# Fitting a nanobody to a dioxygenase surface of rings and charges

How does a binder cover greasy side chains when charged ones lie right beside them? Aromatic rings benefit from burial, but acids and bases lose water when covered and need polar partners in return. Our target, a putative extradiol dioxygenase from Opitutaceae, presents both across a patch of strands and loops. Everything said here about binding, structures and outcomes alike, comes from computed predictions rather than measurement.

The target sequence is: MKHLLEDIAFIVYPVSDVARARAFYSGVLELAETANRDNAWVEYDIGHGTLAITHTFEHLQPGARGAVVAVEMADLDAVASILERKGIPWATGPFDSPACRGGSIRDPDGNELILHQRKNK

The starting nanobody is: QVQLQESGGGLVQAGDSLRLSCTTSGSTSSILLTGWFRQAPGEEREFGASIDRDGGAKYADSVKGRFTISRDNAKNTVYLQMNSLKAEDTAVYYCAAFVFSSDGSSAIDFYWGQGTQVTVSS

Co-folded model of the target and the binder:
């Protein structure tokens, strides 16, 4: 499949309460809500992709261990200031290595988001 | 694209059972999930139950244990078996389908049926 793959179309994060999750993603993180299907399926712009939240698929367990999205940040210090003002603690980190810096946060269902910044481009 | 038609609503007594049917037509192979939502007078529409392609069923807490969602793929029909009905179950019941978006403006499009009335008298 080399050269047949183009991009990540979207990532799905299961939640148990869409209204509570929207308060986090739209309210606290101030992500742009690009679609809302009767609060059964909600989409957010994360730059070069879409993060979707939903409560309707049985096999998608809120807060489960597994794959995690890492979002690349241009200015992690600005993001960290927002997190501090909003009272959102780091779940892991912050960390600082020669190649990158970052950490992770959790949404109200325990789904992890890695906030990542490369040092070299 | 996808059309949905509900049937089986009606007037019943508290404690009775009722089975709703949702028949789908059009691009039915593109359906990711079919569900039942309900809207009581003066309230917002709320999730009731869903069934995915693999038969995984999910239920709202308010109906869990009393309602069962199932599918007959040969008939393109999803059923909602409603047992031990209560006055609080009185609502218009809508069938809905999640489908991959055809225009790329979003990931998922959502299609609704017209609804079927369920009235539970006590």
């Amino acid at each position: 499949m080399k050269h047949l793959l183009e991009d990540i179309a979207f990532i799905v994060y299961p939640v148990s309460d869409v209204a509570r999750a929207r308060a986090f993603y739209s309210g606290v993180l101030e992500l742009a809500e690009t679609a809302n299907r009767d609060n059964a399926w909600v989409e957010y712009d994360i730059g070069h992709g879409t993060l979707a939240i939903t409560h309707t698929f049985e096999h998608l367990q809120p807060g489960a261990r597994g794959a995690v999205v890492a979002v690349e940040m241009a200015d992690l210090d600005a993001v960290a200031s927002i997190l501090e003002r909003k009272g959102i603690p780091w779940a892991t980190g912050p960390f600082d290595s020669p190649a990158c810096r970052g950490g992770s946060i959790r949404d109200p269902d325990g789904n992890e988001l890695i906030l990542h910044q490369r040092k070299n481009k | 694209q996808v059309q949905l038609q509900e049937s089986g609503g009606g007037l019943v007594q508290a404690g009775d059972s009722l089975r709703l049917s949702c028949t789908t037509s059009g691009s039915t192979s593109s359906i990711l999930l079919t569900g039942w939502f309900r809207q009581a007078p003066g309230e917002e529409r709320e999730f009731g139950a869903s069934i995915d392609r693999d038969g995984g069923a999910k239920y709202a807490d308010s109906v869990k244990g009393r309602f069962t969602i199932s599918r007959d793929n040969a008939k393109n029909t999803v059923y909602l078996q409603m047992n031990s009905l209560k006055a609080e179950d009185t609502a218009v019941y809508y069938c809905a389908a999640f489908v991959f978006s055809s225009d790329g403006s979003s990931a998922i499009d959502f299609y609704w049926g017209q609804g079927t009335q369920v009235t539970v008298s006590s």

Numbering runs sequentially along each chain, not by an antibody convention. Replacements always belong to the binder, and each candidate is built on and compared with the best design so far, the current lead.

At the outset, the binder's CDR3 loop meets target F10, R37, A40, W41 and E43. Its CDR1 and CDR2, helped by the framework, meet the target loop from H55 to H59.

## 1. R53Y and A107V

R53Y with A107V is favored by the calculation. In CDR2, R53 has no lasting partner, whereas tyrosine lies against target F57 and H59. In CDR3, valine keeps alanine's contact with target F10 and backbone hydrogen bond to E43, and adds packing on W41, E43 and T50. Either replacement could help by filling space beside target rings. Both enter the current lead.

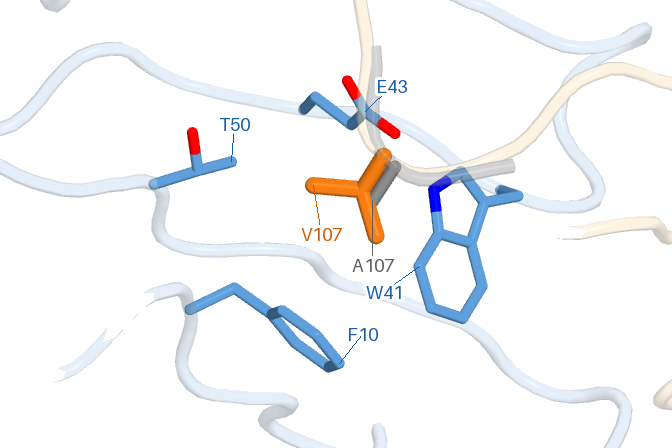
A107V beside target F10, W41, E43 and T50, with the old side chain gray, the new one orange and target residues blue. Only one of the repeated predictions is pictured each time, with dashes for its possible hydrogen bonds; a bond that most other predictions lack is treated as absent in the text.

## 2. S106N and D109W

The calculation strongly disfavors S106N with D109W, and finds no reliable binding arrangement. In the lead, both CDR3 residues engage target R37, serine through a hydrogen bond and aspartate through a salt bridge. Tryptophan cannot supply that charge, a plausible cost, though asparagine may contribute too.

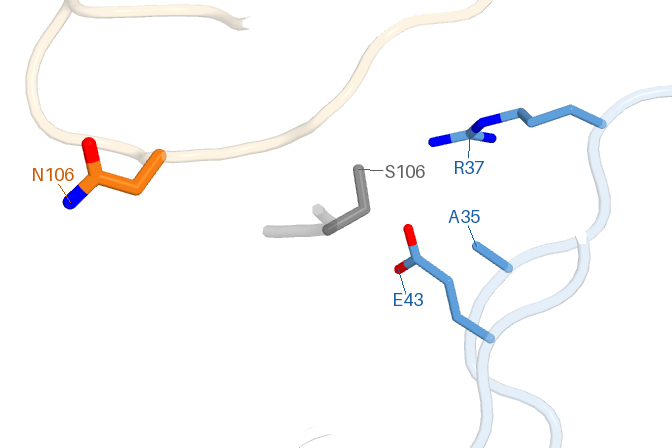
S106N laid onto the earlier design's pose, near target A35, R37 and E43.

## 3. L33V, A57Y and K58H

Together, L33V, A57Y and K58H are heavily disfavored, leaving the placement uncertain. Binder L33 normally rests on target T56 and F57, while A57 only grazes target E58. Binder K58 runs along that loop and hydrogen-bonds to the backbone of target H55. Histidine may lack the reach, or tyrosine may crowd the loop.

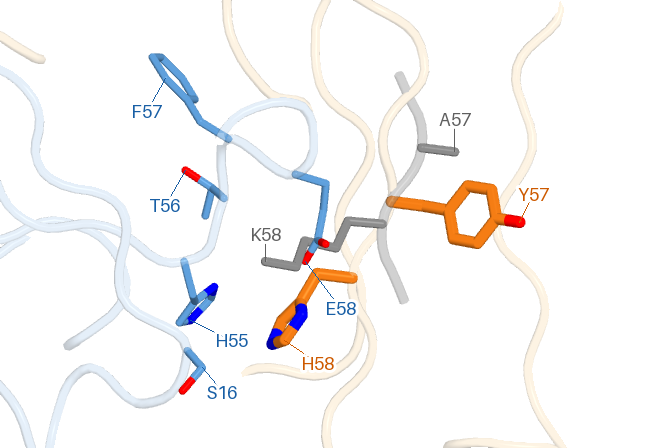
K58H and A57Y with target S16, H55, T56, F57 and E58.

## 4. D54I and V107N

D54I with V107N is disfavored. Isoleucine packs on target H59, which aspartate hardly reaches. Asparagine adds a hydrogen bond to target E43 but surrenders valine's packing on W41 and T50. Nearby, binder S106 switches from target R37 to E43, and I108 loses its backbone bond to E43. The new polar contacts apparently fail to repay these losses.

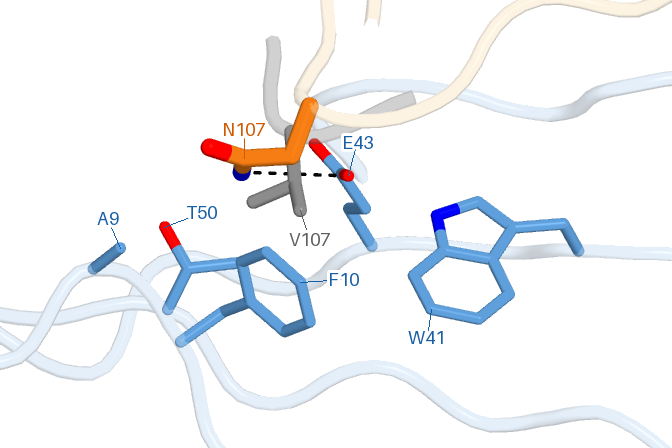
V107N among target A9, F10, W41, E43 and T50.

## 5. L33I, Y53F and F110L

The calculation also disfavors L33I, Y53F and F110L. Isoleucine keeps the contacts with target T56 and F57, and leucine at 110 adds target D38 to R37. But F53 loses tyrosine's hold on target F57 and H59, and binder D52 and F98 also leave F57. Uncovering that ring may explain the result.

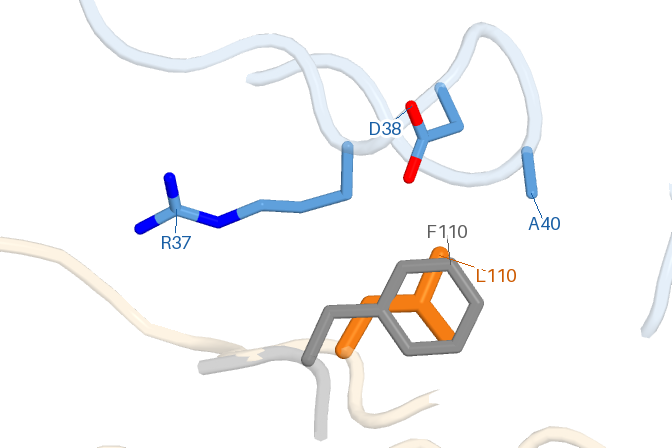
F110L beside target R37, D38 and A40.

## 6. Y53W, D54G, F98I and F110M

Y53W, D54G, F98I and F110M are neither favored nor disfavored, so the lead stays. Neither W53 nor G54 holds a steady contact. Binder F98 spans target A40, W41, T56 and F57, whereas isoleucine merely brushes the last two. Gains may offset this: M110 reaches target A40 as well as R37, and binder W112 hydrogen-bonds to target D38.

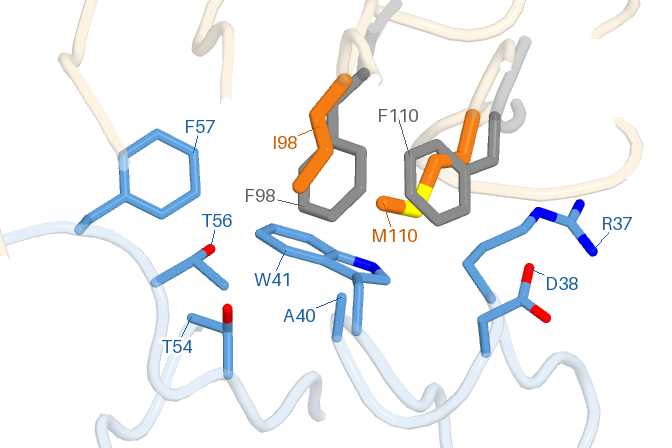
F98I and F110M with target R37, D38, A40, W41, T54, T56 and F57.

## 7. L33H, G56Y and F110D

L33H, G56Y and F110D are strongly disfavored, with no dependable model of the complex. Histidine brings polarity where leucine covers target T56 and F57, and tyrosine adds bulk where glycine skims target E58. Aspartate replaces a ring lying on target R37, near the acidic D38. Any of these could be responsible.

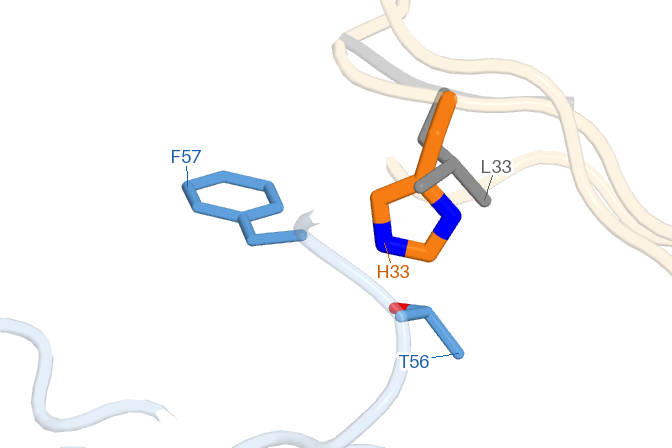
L33H next to target T56 and F57.

## 8. T28V, Y53R, F98W and V107P

The calculation weighs heavily against T28V, Y53R, F98W and V107P, and cannot place the binder convincingly. Binder T28 has no steady contact to lose, but Y53R removes the ring against target F57 and H59, and F98W enlarges a residue already packed in. Proline lacks an amide hydrogen, so it cannot donate valine's backbone bond to target E43.

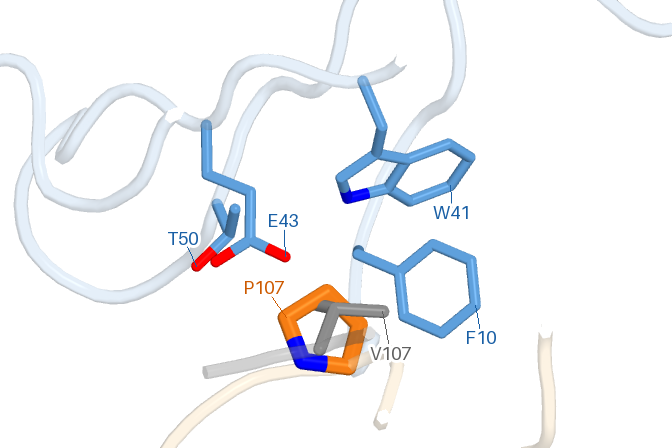
V107P among target F10, W41, E43 and T50.

## 9. A57H, F98H and S106Y

A57H, F98H and S106Y are sharply disfavored, and no trustworthy pose emerges. Small residues beside target E58 and R37 become rings, while the phenylalanine against target W41 becomes more polar. Crowding and lost nonpolar packing are both possible causes.

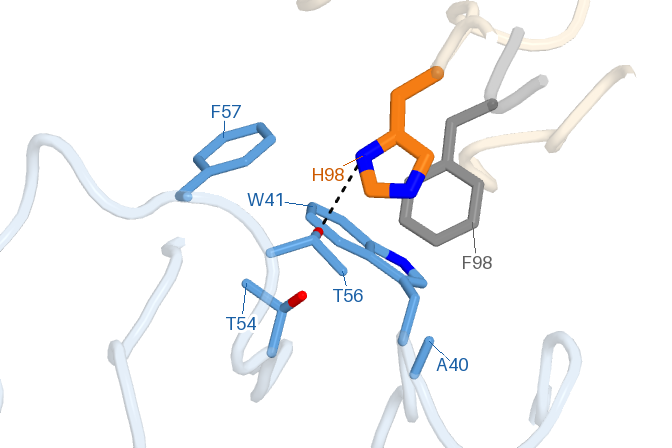
F98H with target A40, W41, T54, T56 and F57.

## 10. L33V, F100V and V107Y

Combining L33V, F100V and V107Y is strongly disfavored, again without a settled arrangement. Besides shortening residue 33, this candidate alters both CDR3 side chains that cover target F10. Valine at 100 may fall short of it, and tyrosine at 107 may overfill the space by target W41 and T50.

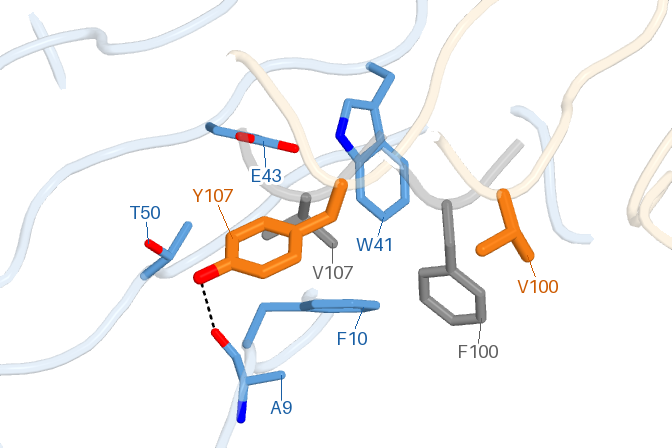
V107Y and F100V near target A9, F10, W41, E43 and T50.

## 11. A57Y, F98A, I108Y and F110L

A57Y, F98A, I108Y and F110L are heavily disfavored, and the binder's position is unresolved. In the lead, F98 and I108 both pack on target W41. Shrinking one and enlarging the other plausibly spoils that fit, although the replacements beside target E58 and R37 may share responsibility.

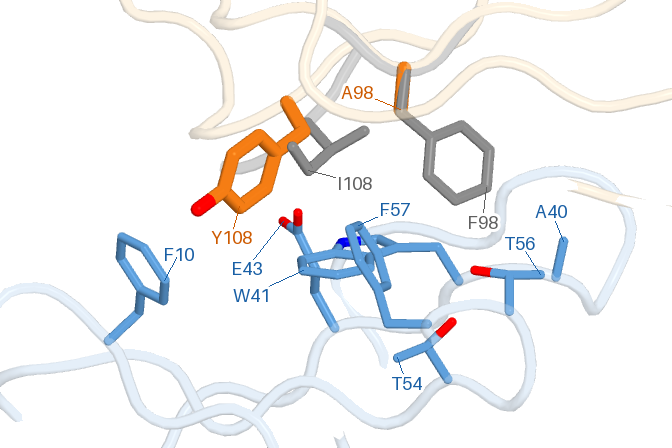
I108Y and F98A laid onto the earlier design's pose, with target F10, A40, W41, E43, T54, T56 and F57.

## 12. D54R, G56S, F100S and V107I

The calculation disfavors D54R, G56S, F100S and V107I. Isoleucine retains valine's contacts, and S56 still only grazes target E58. Arginine packs on and hydrogen-bonds to target H59, but binder D52 and Y53 lose their contacts with that histidine. Serine at 100 abandons target F10. These losses seem to outweigh the gains.

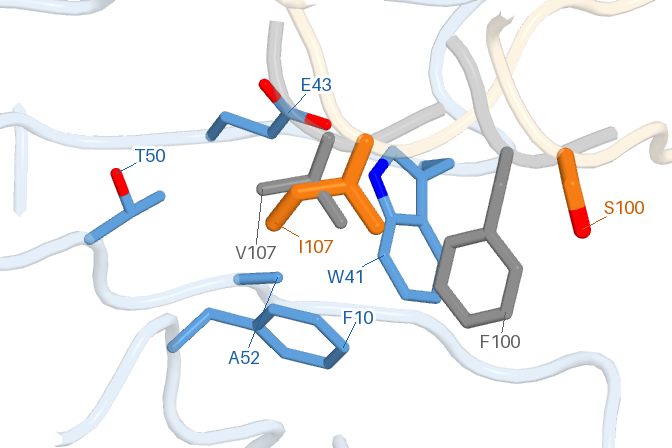
V107I and F100S with target F10, W41, E43, T50 and A52.

## 13. S50D and Y53F

S50D with Y53F is strongly disfavored, yielding no credible pose. Binder S50 hydrogen-bonds to the backbone of target T56, and aspartate would bring a charge there, not far from target E58. Y53F has already appeared in a milder setback, so suspicion falls on the aspartate, though neither is tested alone.

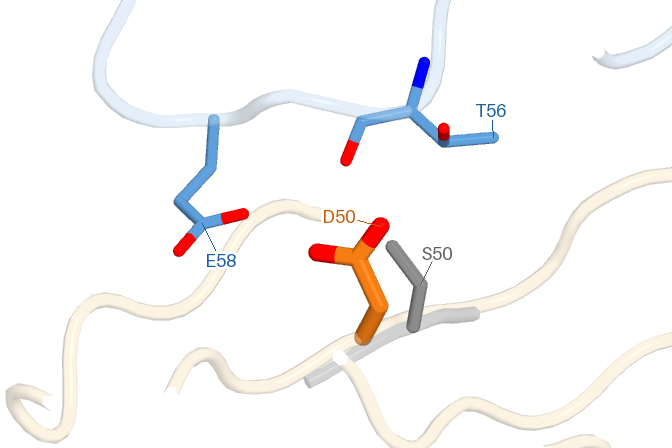
S50D near target T56 and E58.

## 14. F98M, V99T and F110M

F98M, V99T and F110M are favored by the calculation. M98 preserves packing on target A40, W41, T56 and F57, while M110 keeps target R37 and adds A40. Residue 99 has no steady contact before or after. Flexible methionines may settle against this surface more easily than rigid rings. All three replacements join the current lead.

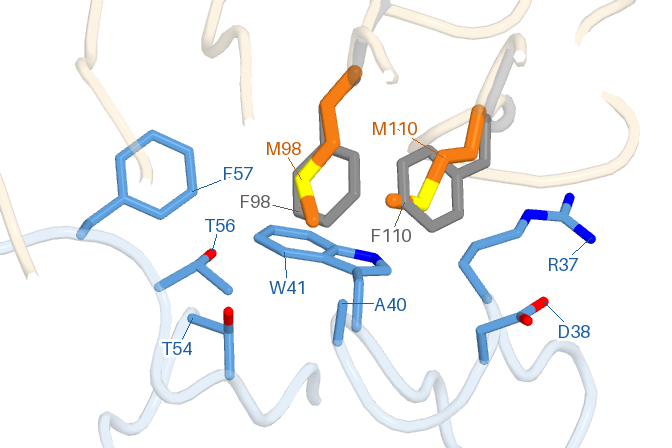
F98M and F110M with target R37, D38, A40, W41, T54, T56 and F57.

## 15. L33V, D103S, G104R and S106T

The calculation favors L33V, D103S, G104R and S106T, and all are carried forward. Threonine hydrogen-bonds to both target R37 and E43, where serine engages only R37. V33 still packs on target T56 and F57, so it is tolerable here despite appearing in earlier setbacks. Residues 103 and 104 make no steady contact.

There are losses too: binder F37 leaves target A40, and binder F47 and S50 release target T56. Threonine's extra bond may help, but the contacts only partly explain the gain.

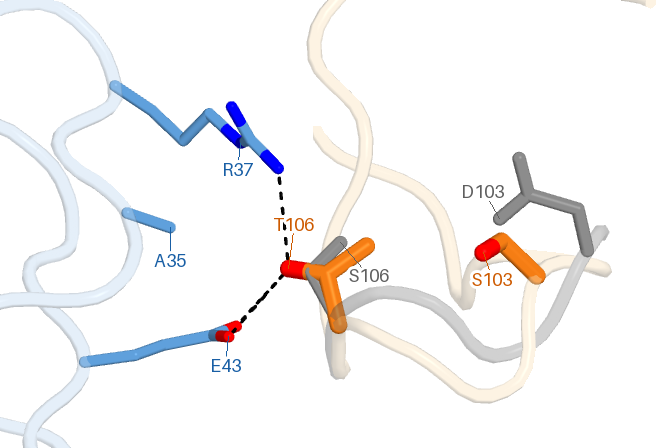
S106T and D103S with target A35, R37 and E43.

## 16. L32Y, I108L and M110I

L32Y, I108L and M110I are strongly disfavored, with no reliable placement. In the lead, these positions pack on target F57, W41 and R37 respectively, and the backbone of I108 bonds to target R37 and E43. A larger ring or shifted branching might upset the fit, even though all three remain largely nonpolar.

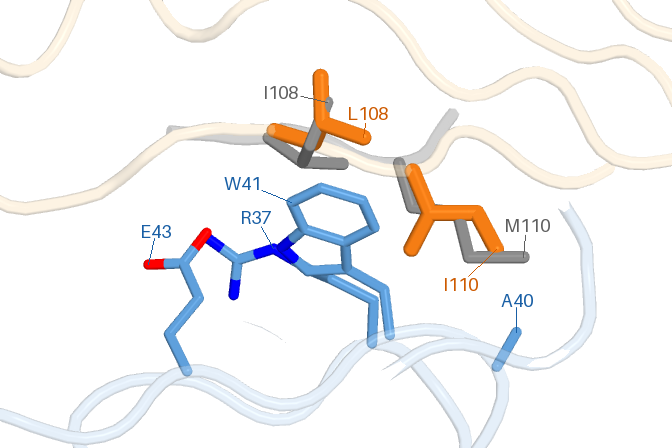
I108L and M110I beside target R37, A40, W41 and E43.

## 17. M98W and V107A

M98W with V107A is heavily disfavored. In the current lead M98 packs only on target W41, and tryptophan trades that for A40 and T56. Alanine keeps the backbone bond to target E43 but loses packing on E43 and T50, while binder K58 loses its bond to target H55. A looser fit around target W41 is a plausible cause, despite some new packing elsewhere.

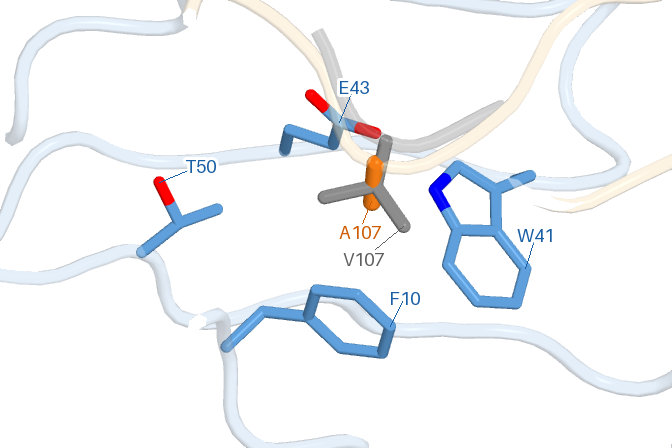
V107A among target F10, W41, E43 and T50.

## 18. I108M and M110E

Paired, I108M and M110E are disfavored by the calculation. M108 preserves the backbone bonds and the packing on target W41. Glutamate still lies against target R37 but brings its negative charge close to target D38, so repulsion is a likely contributor.

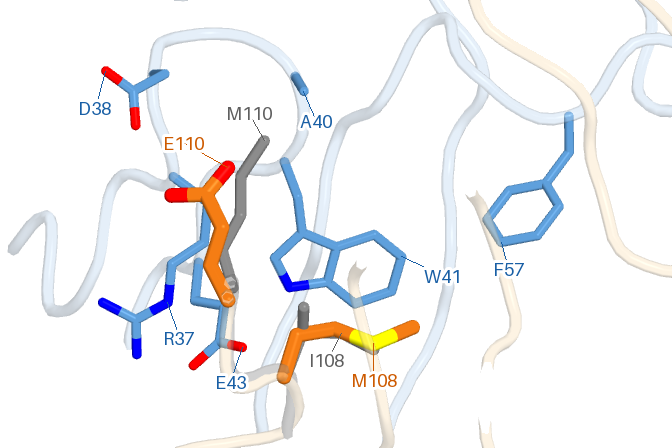
I108M and M110E with target R37, D38, A40, W41, E43 and F57.

## What this target asks of a binder

The best design overall is candidate 15, carrying R53Y, A107V, F98M, V99T, F110M, L33V, D103S, G104R and S106T. The calculation strongly favors it over the start, with moderate confidence in its interface.

Its sequence is: QVQLQESGGGLVQAGDSLRLSCTTSGSTSSILVTGWFRQAPGEEREFGASIDYDGGAKYADSVKGRFTISRDNAKNTVYLQMNSLKAEDTAVYYCAAMTFSSSRSTVIDMYWGQGTQVTVSS

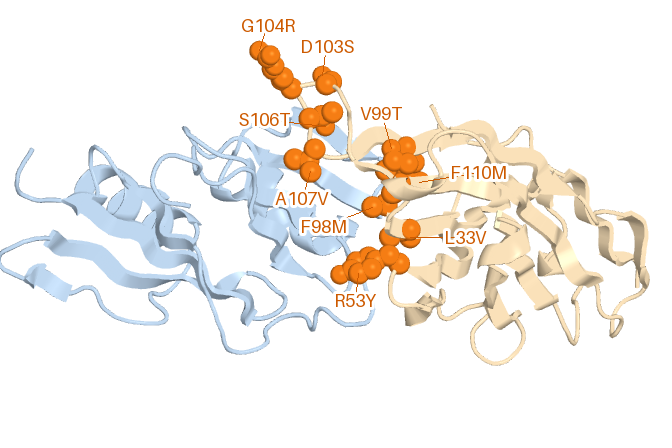
The final complex, with the target pale blue, the binder pale orange and side chains that differ from the start as orange spheres.

In CDR3, the predictions favor a compact nonpolar valine at 107, fitted among target F10, W41, E43 and T50, with phenylalanine at 100 also covering F10. They favor methionines at 98 and 110, against target W41 and R37, and isoleucine at 108. The charges on target R37 and E43 are met by a small hydroxyl-bearing side chain at 106 and by the backbone of residues 107 and 108.

On the target's loop, the predictions favor aliphatic side chains at binder positions 32 and 33 against F57, tyrosine at 53 across F57 and H59, and lysine at 58 reaching the H55 backbone. Binder F47 and W112 add framework packing on target H55 and D38.

Since replacements always come in groups, the warnings are inferences. The predictions lean against acids at binder positions 50 and 110, rings at 56 and 57, tryptophan at 98, smaller residues at 100, and proline, polar or aromatic residues at 107. Broadly, they favor snug cover for the target's rings and uncharged hydrogen-bond partners for the charges beside them.